Designing a minibinder against a Pseudomonas NUDIX protein

The starting design was a 68-residue minibinder that lay along an exposed strand of a NUDIX domain-containing protein from the Pseudomonas putida group. All structures and binding effects described here were computed, so however plausible, they remain predictions.

Target sequence: MKQRATVICRRGRQLLFVRRGKSRWNLPGGRPMRSESLMQAAFRELEEETGMKPAEMLLIARFETLSVEHFVSVADFDKDYFAPMPLSEITACKWFSDDAKGLRLTTDSELILRTFRKDIRTI

Starting binder sequence: MASDDTRLLMPFEEDGELYVLDDSDPDEINIYRFEEASPAAQRMIRRLRSGPFKFVSKDEYFAARLRR

This is the structural model for those sequences.
């Protein structure tokens, strides 16, 4: 089963999503390299995709879908932090409300948010 | 890998005690008690513990690397 470092970035009641080309929106993240931990992969992927560097990232859950083992981290940002920059293969970054209603998400991002929606708001 | 300004933290419970694993430095893993974490981290971890989340265990975290 594939592993993915997956990041929930919060700004108040907003969550950050990234997109490649015209694809569905996804939570930031990616596969860990052989030489790094899952937490290190979360930090690297977030910076590579968006240029953002939080003060702390907390690994909060392991979440398994049919095809992917997600290690989910949370990072908080102030509303006056730099806007995310679409970098690497990312063509767009966007802050959306934490219910993501009306947003076309990847299947796994939708499952993660549906599972953790209330908890994301309270932590 | 991570900068000196970023902490990569995982809370975990073991034998009824709460710890934090700090994996910020690729050459060194530090484990310390919850009370030694920053006030911001303590607040987030406390809320996570009281919610429906089940922490990733230390063993699960290390085993994930071996599965790759």
């Amino acid at each position: 089963m594939k592993q993915r470092a997956t990041v929930i970035c919060r700004r108040g009641r907003q969550l950050l999503f990234v997109r490649r080309g015209k694809s569905r929106w996804n939570l930031p993240g990616g596969r860990p390299m052989r030489s790094e931990s899952l937490m290190q992969a979360a930090f690297r992927e977030l910076e590579e995709e968006t240029g953002m560097k939080p003060a702390e990232m907390l690994l909060i859950a392991r979440f398994e879908t049919l095809s992917v083992e997600h290690f989910v981290s949370v990072a908080d940002f102030d509303k006056d932090y730099f806007a995310p920059m679409p970098l690497s293969e990312i063509t767009a970054c966007k802050w959306f409300s934490d219910d993501a209603k009306g947003l076309r998400l990847t299947t796994d991002s939708e499952l993660i948010l549906r599972t953790f929606r209330k908890d994301i708001r309270t932590i | 890998m991570a900068s000196d300004d970023t902490r990569l933290l995982m809370p975990f419970e073991e034998d009824g005690e709460l710890y934090v694993l700090d994996d910020s430095d690729p050459d060194e893993i530090n484990i310390y008690r919850f009370e030694e974490a920053s006030p911001a981290a303590q607040r987030m971890i406390r809320r996570l513990r009281s919610g429906p989340f089940k922490f990733v265990s230390k063993d699960e975290y290390f085993a994930a690397r071996l599965r790759r």

In the binder's first strand, Arg7 and Leu9 formed backbone hydrogen bonds with target Ala55, Met57 and Leu59, while Leu8 rested against target Met39, Gln40, Phe43 and Met57. The binder's first helix and the following loop covered target Leu58, Ile60, Phe116 and Ile123. Its second helix ran past target Ser37, Met39 and Phe71. Each new design carried mutations made on the best binder so far, the incumbent.

Design 1 combined Leu8Met in the strand with Tyr61Leu, Ala64Ile and Arg67Ala in the second helix, a set that seemed, in the model, to hurt binding badly. Met8 no longer reached target Met57. Leu61 gave up the tyrosine's hydrogen bond to target Ser37 and its packing on Met39, and Ala67 could not keep the salt bridge to target Glu69. Ile64 added contact with target Leu38 but lost a backbone hydrogen bond to Gln3. The losses probably added up, and the starting design remained the incumbent.

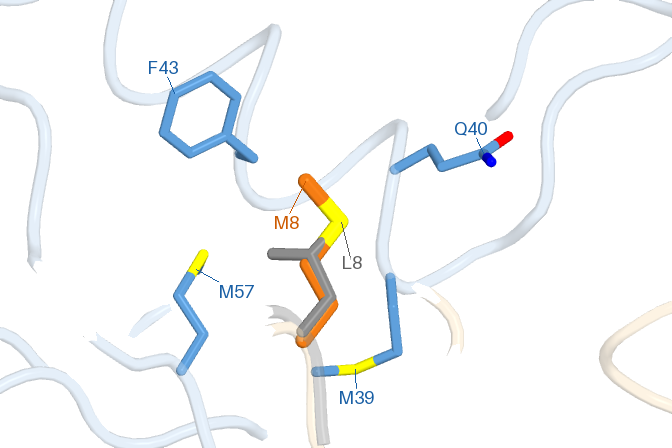
Leu8Met beside target Met39, Gln40, Phe43 and Met57, with the old side chain gray, the new one orange and target residues blue. These views use one predicted model apiece and draw its polar contacts as dashes; some don't hold up in repeat predictions, and the text doesn't count them.

Design 2 carried Leu48Phe, Phe53Tyr, Tyr61Phe and Arg65Tyr, which in silico left affinity about the same. Phe48, in the first helix, reached target Arg10, Val74 and Asp119 but left Ile123, while Tyr53 stayed against target Ile60 and Phe116. Phe61 still packed on target Met39 and Leu59, suggesting that the ring mattered more than its hydroxyl. Tyr65 traded a hydrogen bond to target Ser35 for packing on Glu36 and Ser37. The incumbent stayed.

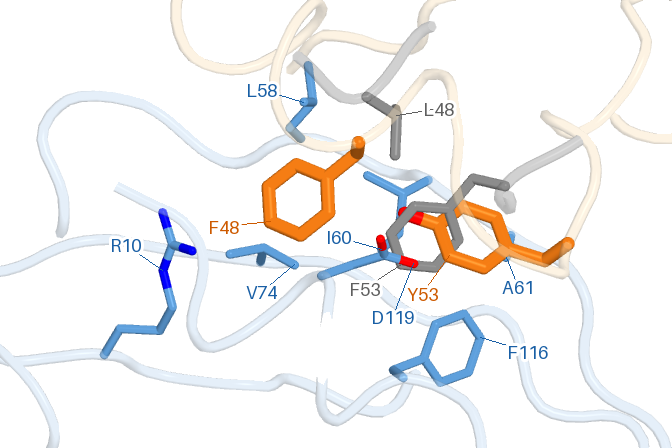
Phe53Tyr and Leu48Phe near target Arg10, Ile60, Val74, Phe116 and Asp119.

With Gly51Ser and Arg65Glu, in design 3, predicted affinity rose. Ser51 gave a previously unengaged loop position a hydrogen bond to target Asp119. Glu65 left the backbone of target Ser35 to pack on Ser37 and Leu38 and hydrogen-bond to the Leu38 backbone, where a carboxylate can accept an amide hydrogen. Either mutation could have supplied the gain, and both were carried into the new incumbent.

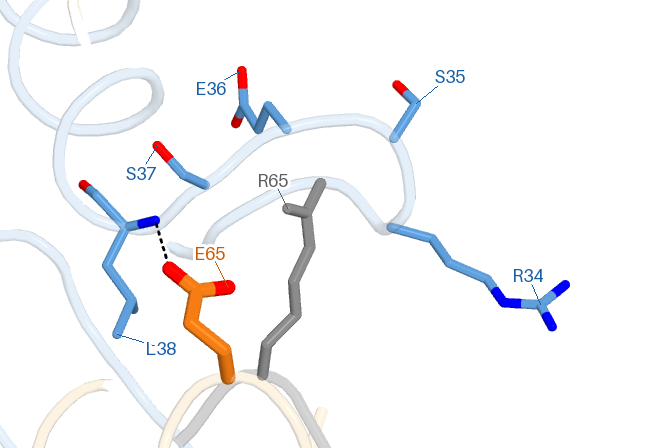
Arg65Glu beside the target stretch from Arg34 to Leu38.

Were the Ile29Gln, Arg47Lys, Phe53Leu and Arg68Asn of design 4 adopted, the target was expected to be held about equally tightly. Position 29 made no lasting contact either way. Lys47 lost a hydrogen bond to target Thr122, and Leu53 kept target Phe116 and Asp119 but not Ile60 or Ala61. At the binder's tip, the shorter Asn68 retained only target Pro32 and Met33. These contacts appeared to tolerate trimming, but the incumbent was kept.

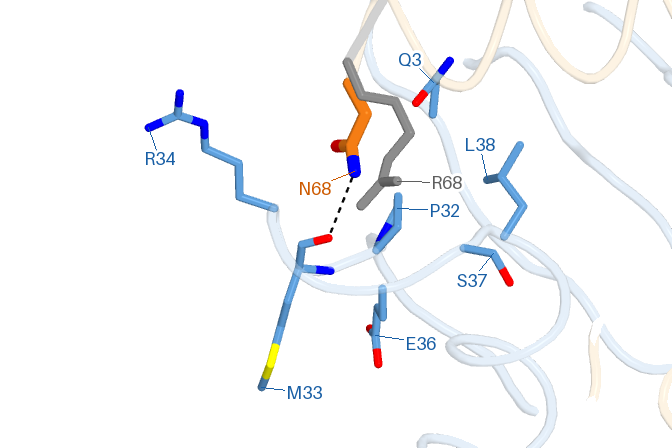
Arg68Asn near target Gln3, Pro32, Met33, Glu36 and Leu38.

When Leu9Pro, Ser38Asp, Ile45Arg and Glu65Asp were modeled in design 5, the complex was severely destabilized. No reliable placement emerged, so only the old contacts offered clues. Proline lacks the amide hydrogen that position 9 would need for pairing with the target strand. Asp38 would put negative charge beside target Glu56, and Arg45 would put a charge where isoleucine had covered target Leu58. The design was discarded.

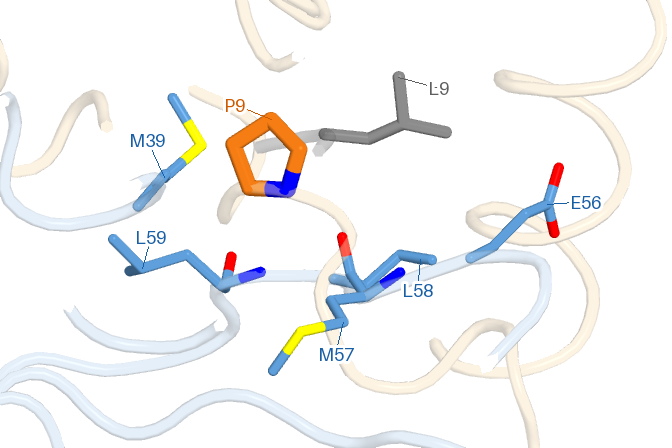
Leu9Pro, laid onto the incumbent's pose, with target Met39 and Glu56 to Leu59.

Design 6 introduced Leu8Trp, Leu9Phe, Ala64Gly and Arg67Tyr, which appeared by computation to harm binding greatly. Its position on the target was also uncertain. The large rings may have crowded the sites that the leucines had filled beside target Phe43 and Leu58. Glycine would remove the methyl group that touched target Phe71, and tyrosine could not form a salt bridge with target Glu69. Design 3 remained the incumbent.

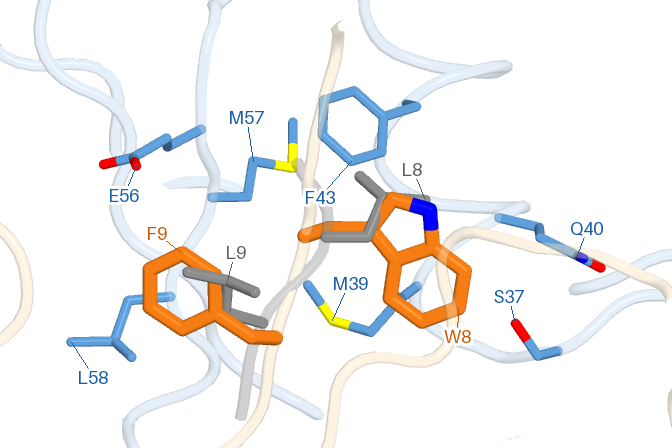
Leu9Phe and Leu8Trp near target Met39, Gln40, Phe43 and Leu58.

In silico, the Leu9Ser and Asp23Pro of design 7 lowered affinity sharply, and neither was kept. Ser9 preserved the backbone hydrogen bonds but no longer covered target Leu58, suggesting that strand pairing alone was not enough. In a binder loop, Pro23 replaced the aspartate's side-chain hydrogen bond to target Ser37 with a backbone one. Binder Met10 and Tyr61 also lost their packing on target Met39.

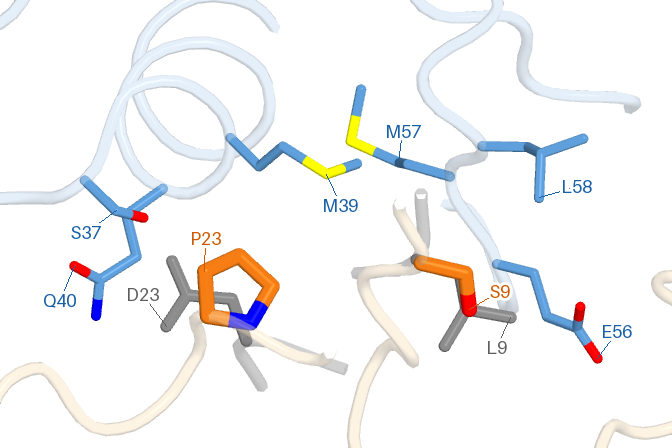
Leu9Ser and Asp23Pro near target Ser37, Met39, Met57 and Leu58.

With Leu9Glu, Met44Asn, Glu60Gln and Tyr61Met, in design 8, computed affinity fell steeply. The model could not settle on a bound arrangement. Leu9 and Met44 had both covered target Leu58, a greasy surface that polar replacements would suit poorly. Gln60 would forfeit a salt bridge to target Arg62, and Met61 would remove the ring lying on target Leu38, Met39 and Leu59. The incumbent stood.

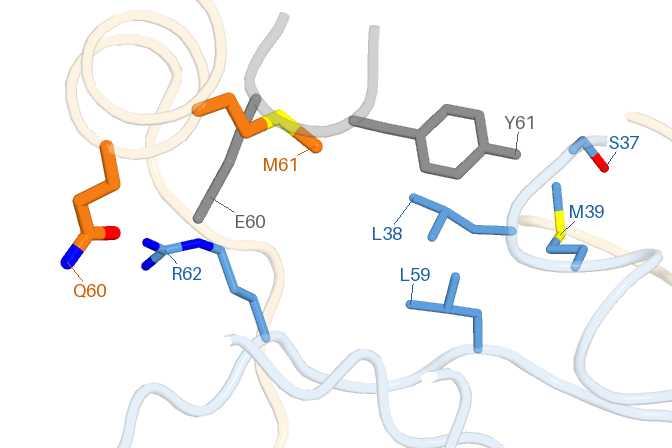
Tyr61Met and Glu60Gln, laid onto the incumbent's pose, with target Leu38, Met39, Leu59 and Arg62.

Had design 9's Leu8Ser and Ala64Glu been adopted, the predicted hold on the target would have been far weaker. No dependable complex was obtained. Serine was probably too small and polar to fill the space by target Met39, Phe43 and Met57. Glutamate would bring bulk and charge against target Phe71, near the like charge of Glu69. Both mutations were dropped.

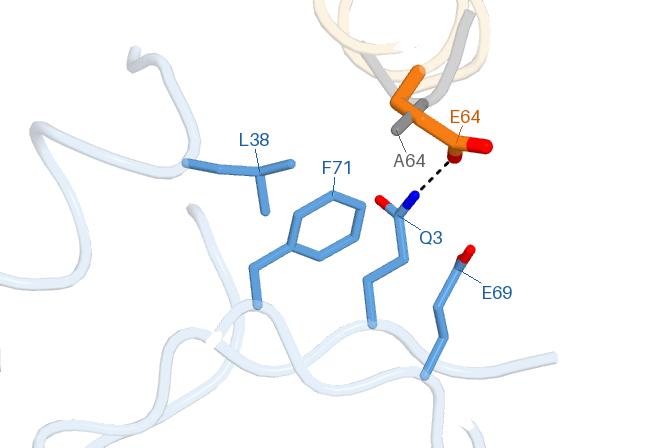
Ala64Glu among target Gln3, Leu38, Glu69 and Phe71.

When Asp5Leu, Phe55Met, Lys58Leu and Glu65Lys were modeled in design 10, the complex was stabilized. Positions 5, 55 and 58 had little or no target contact before or after. Lys65 left target Ser37 and Leu38 for the backbone of Ser35, where its amino group could donate a hydrogen bond. Elsewhere, binder Arg7 gained a salt bridge to target Glu56, and binder Asp23 regained a backbone hydrogen bond to target Gln40. The contacts did not single out a cause, and all four mutations passed into the new incumbent.

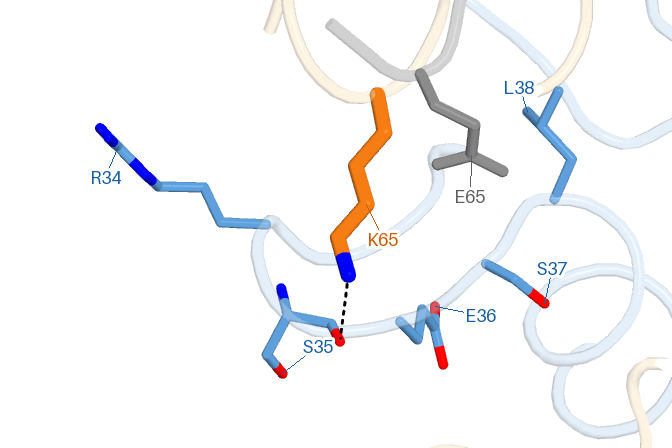
Glu65Lys beside the target stretch from Arg34 to Leu38.

Design 11 paired Asp4Ser with Asp23Leu, which seemed from the prediction to hurt binding. Position 4 stayed clear of the target, making position 23 the likelier cause. Leu23 packed on target Met39 but gave up the hydrogen bonds to Ser37 and Gln40, apparently a poor trade at this polar spot. Binder Lys65 also let go of target Ser35. The incumbent was retained.

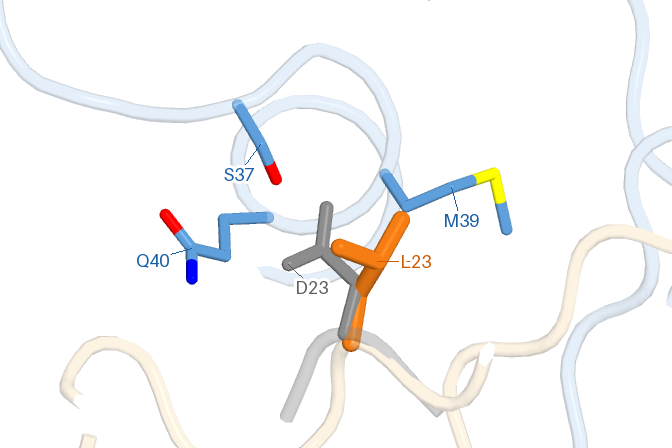
Asp23Leu beside target Ser37, Met39 and Gln40.

In silico, design 12's Arg7Tyr, Ala41Tyr, Ser51Asn and Arg67Lys reduced affinity greatly. Tyr7 kept the strand pairing but lost the salt bridge to target Glu56, and Lys67, though still positive, lost the one to target Glu69. Asn51 made no lasting contact. Tyr41 reached target Leu58 from the first helix, but binder Ile45 lost its own contact there. The missing charge pairs offered a plausible explanation, and the design was set aside.

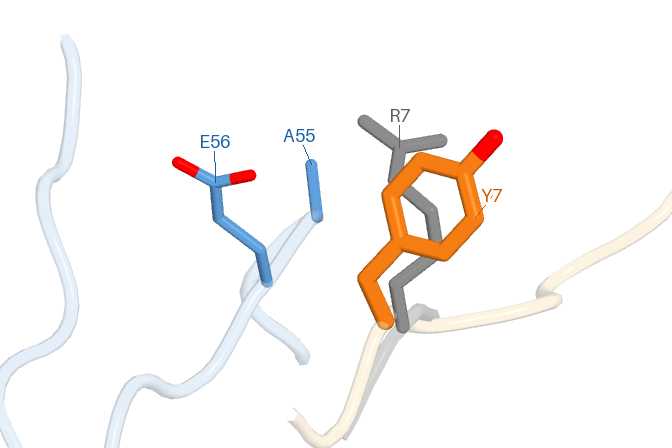
Arg7Tyr beside target Ala55 and Glu56.

With Arg7Lys, Asp23Leu, Arg47Lys and Arg68Asn, in design 13, predicted affinity dropped markedly. Lys7 touched target Glu56 without forming the salt bridge, so positive charge alone did not appear to replace arginine's longer reach. Leu23 again lost its hydrogen bonds. Lys47 gained a hydrogen bond to target Thr122 and Asn68 lost target Gln3 and Glu36, but both mutations had been tolerated in design 4, which pointed toward positions 7 and 23. The incumbent was unchanged.

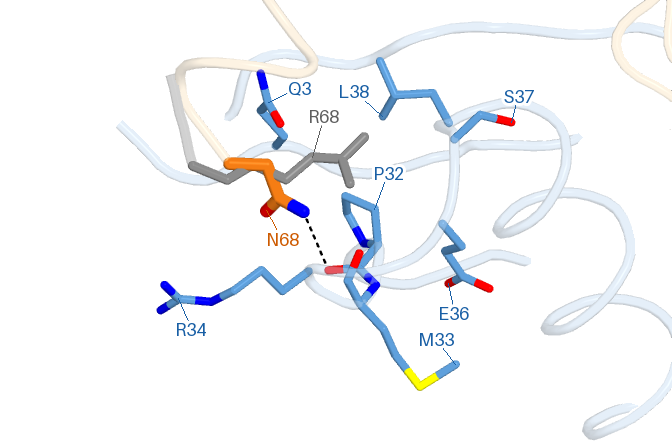
Arg68Asn near target Gln3, Pro32, Met33, Glu36 and Leu38.

Were Arg7Val and Asp23Leu adopted, as in design 14, the target was expected to be held much more weakly. Val7 maintained the backbone pairing but had no charge to offer target Glu56. Leu23 kept the backbone bond to target Gln40 but lost the bond to Ser37. The decline exceeded that of design 11, which shared Asp23Leu, implying that Arg7 made a contribution of its own. Neither mutation was kept.

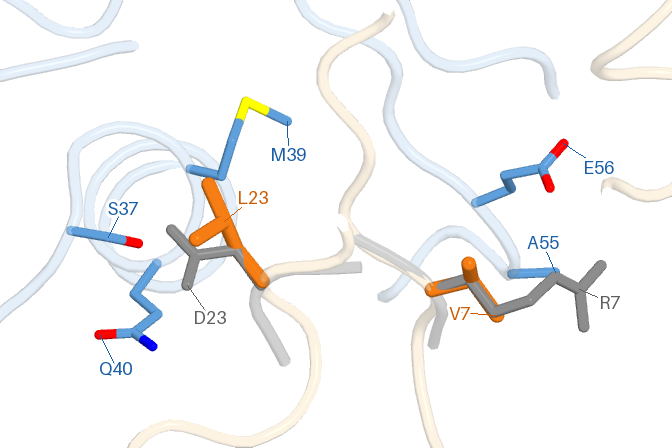
Arg7Val and Asp23Leu with target Ser37, Met39, Gln40, Ala55 and Glu56.

When Arg7Leu, Arg47Lys, Ser51Met and Val56Glu were modeled in design 15, the complex was strongly destabilized. Leu7 lost the salt bridge to target Glu56, and Lys47 slipped off target Ile123, although Met51 packed on target Asp119. Loop residue Val56 had nestled against target Leu59, Ala61 and Arg62, whereas glutamate made no stable contact despite the nearby arginine. That site seemed to prefer a compact hydrophobic group. Design 10 remained the incumbent.

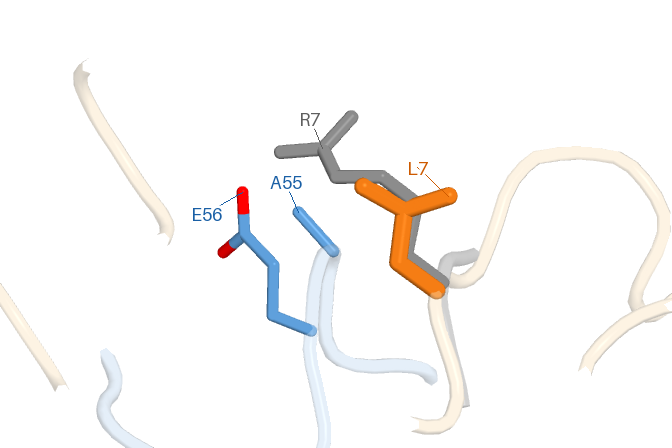
Arg7Leu beside target Ala55 and Glu56.

Design 16 combined Leu9Lys, Asp23Leu, Ala64Gly and Lys65Glu, which seemed, as modeled, to hurt binding severely. Lys9 formed a salt bridge with target Glu56 but abandoned Leu58. Leu23 lost its hydrogen bonds, and Gly64 lost the packing on target Phe71. Glu65 recovered the contacts with target Ser37 and Leu38 seen in design 3. The new charge pair apparently could not offset the losses, and the design was dropped.

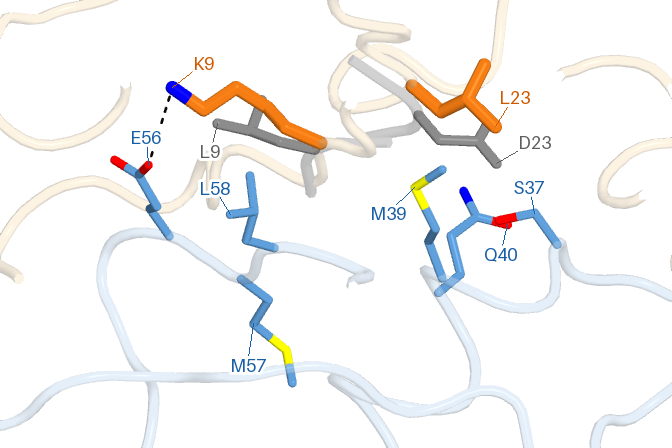
Leu9Lys and Asp23Leu with target Ser37, Met39, Gln40, Glu56 and Leu58.

Design 10 was the best overall, with a confidently modeled interface and much better predicted binding than the start. It differed from the starting design by Asp5Leu, Gly51Ser, Phe55Met, Lys58Leu and Arg65Lys.

Final binder sequence: MASDLTRLLMPFEEDGELYVLDDSDPDEINIYRFEEASPAAQRMIRRLRSSPFKMVSLDEYFAAKLRR

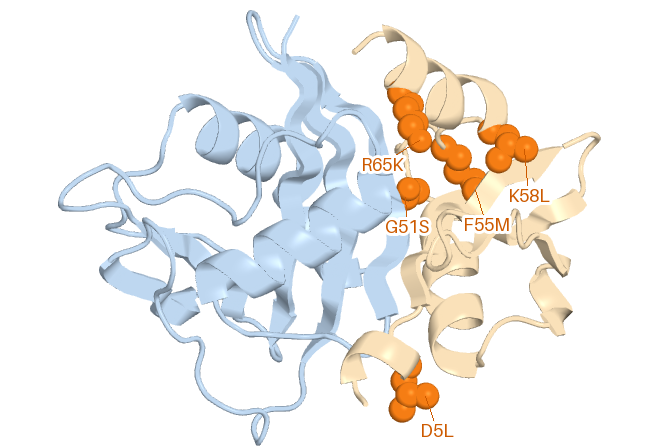
The whole final complex, with the target pale blue, the binder pale orange and the side chains that differ from the start as orange spheres.

Because mutations were always tested in groups, the preference at each position remained an inference. The predictions favored a binder strand paired with target Ala55 to Leu59, carrying Arg7 for a salt bridge to target Glu56, Leu8 against target Met39 and Phe43, and Leu9 over target Leu58. Around that strand, they favored a carboxylate at binder position 23 for target Ser37, hydrophobic side chains at 44, 45, 48, 53 and 56, and an aromatic ring at 61. They also favored the small Ala64 against target Phe71 and Arg67 opposite target Glu69. Binder positions 47, 65 and 68 accepted more variety. The changes to avoid, on these predictions, were replacing Arg7, even with lysine, putting polar, bulky or proline residues in place of the strand leucines, and trading the hydrogen bonds of Asp23 for hydrophobic contact.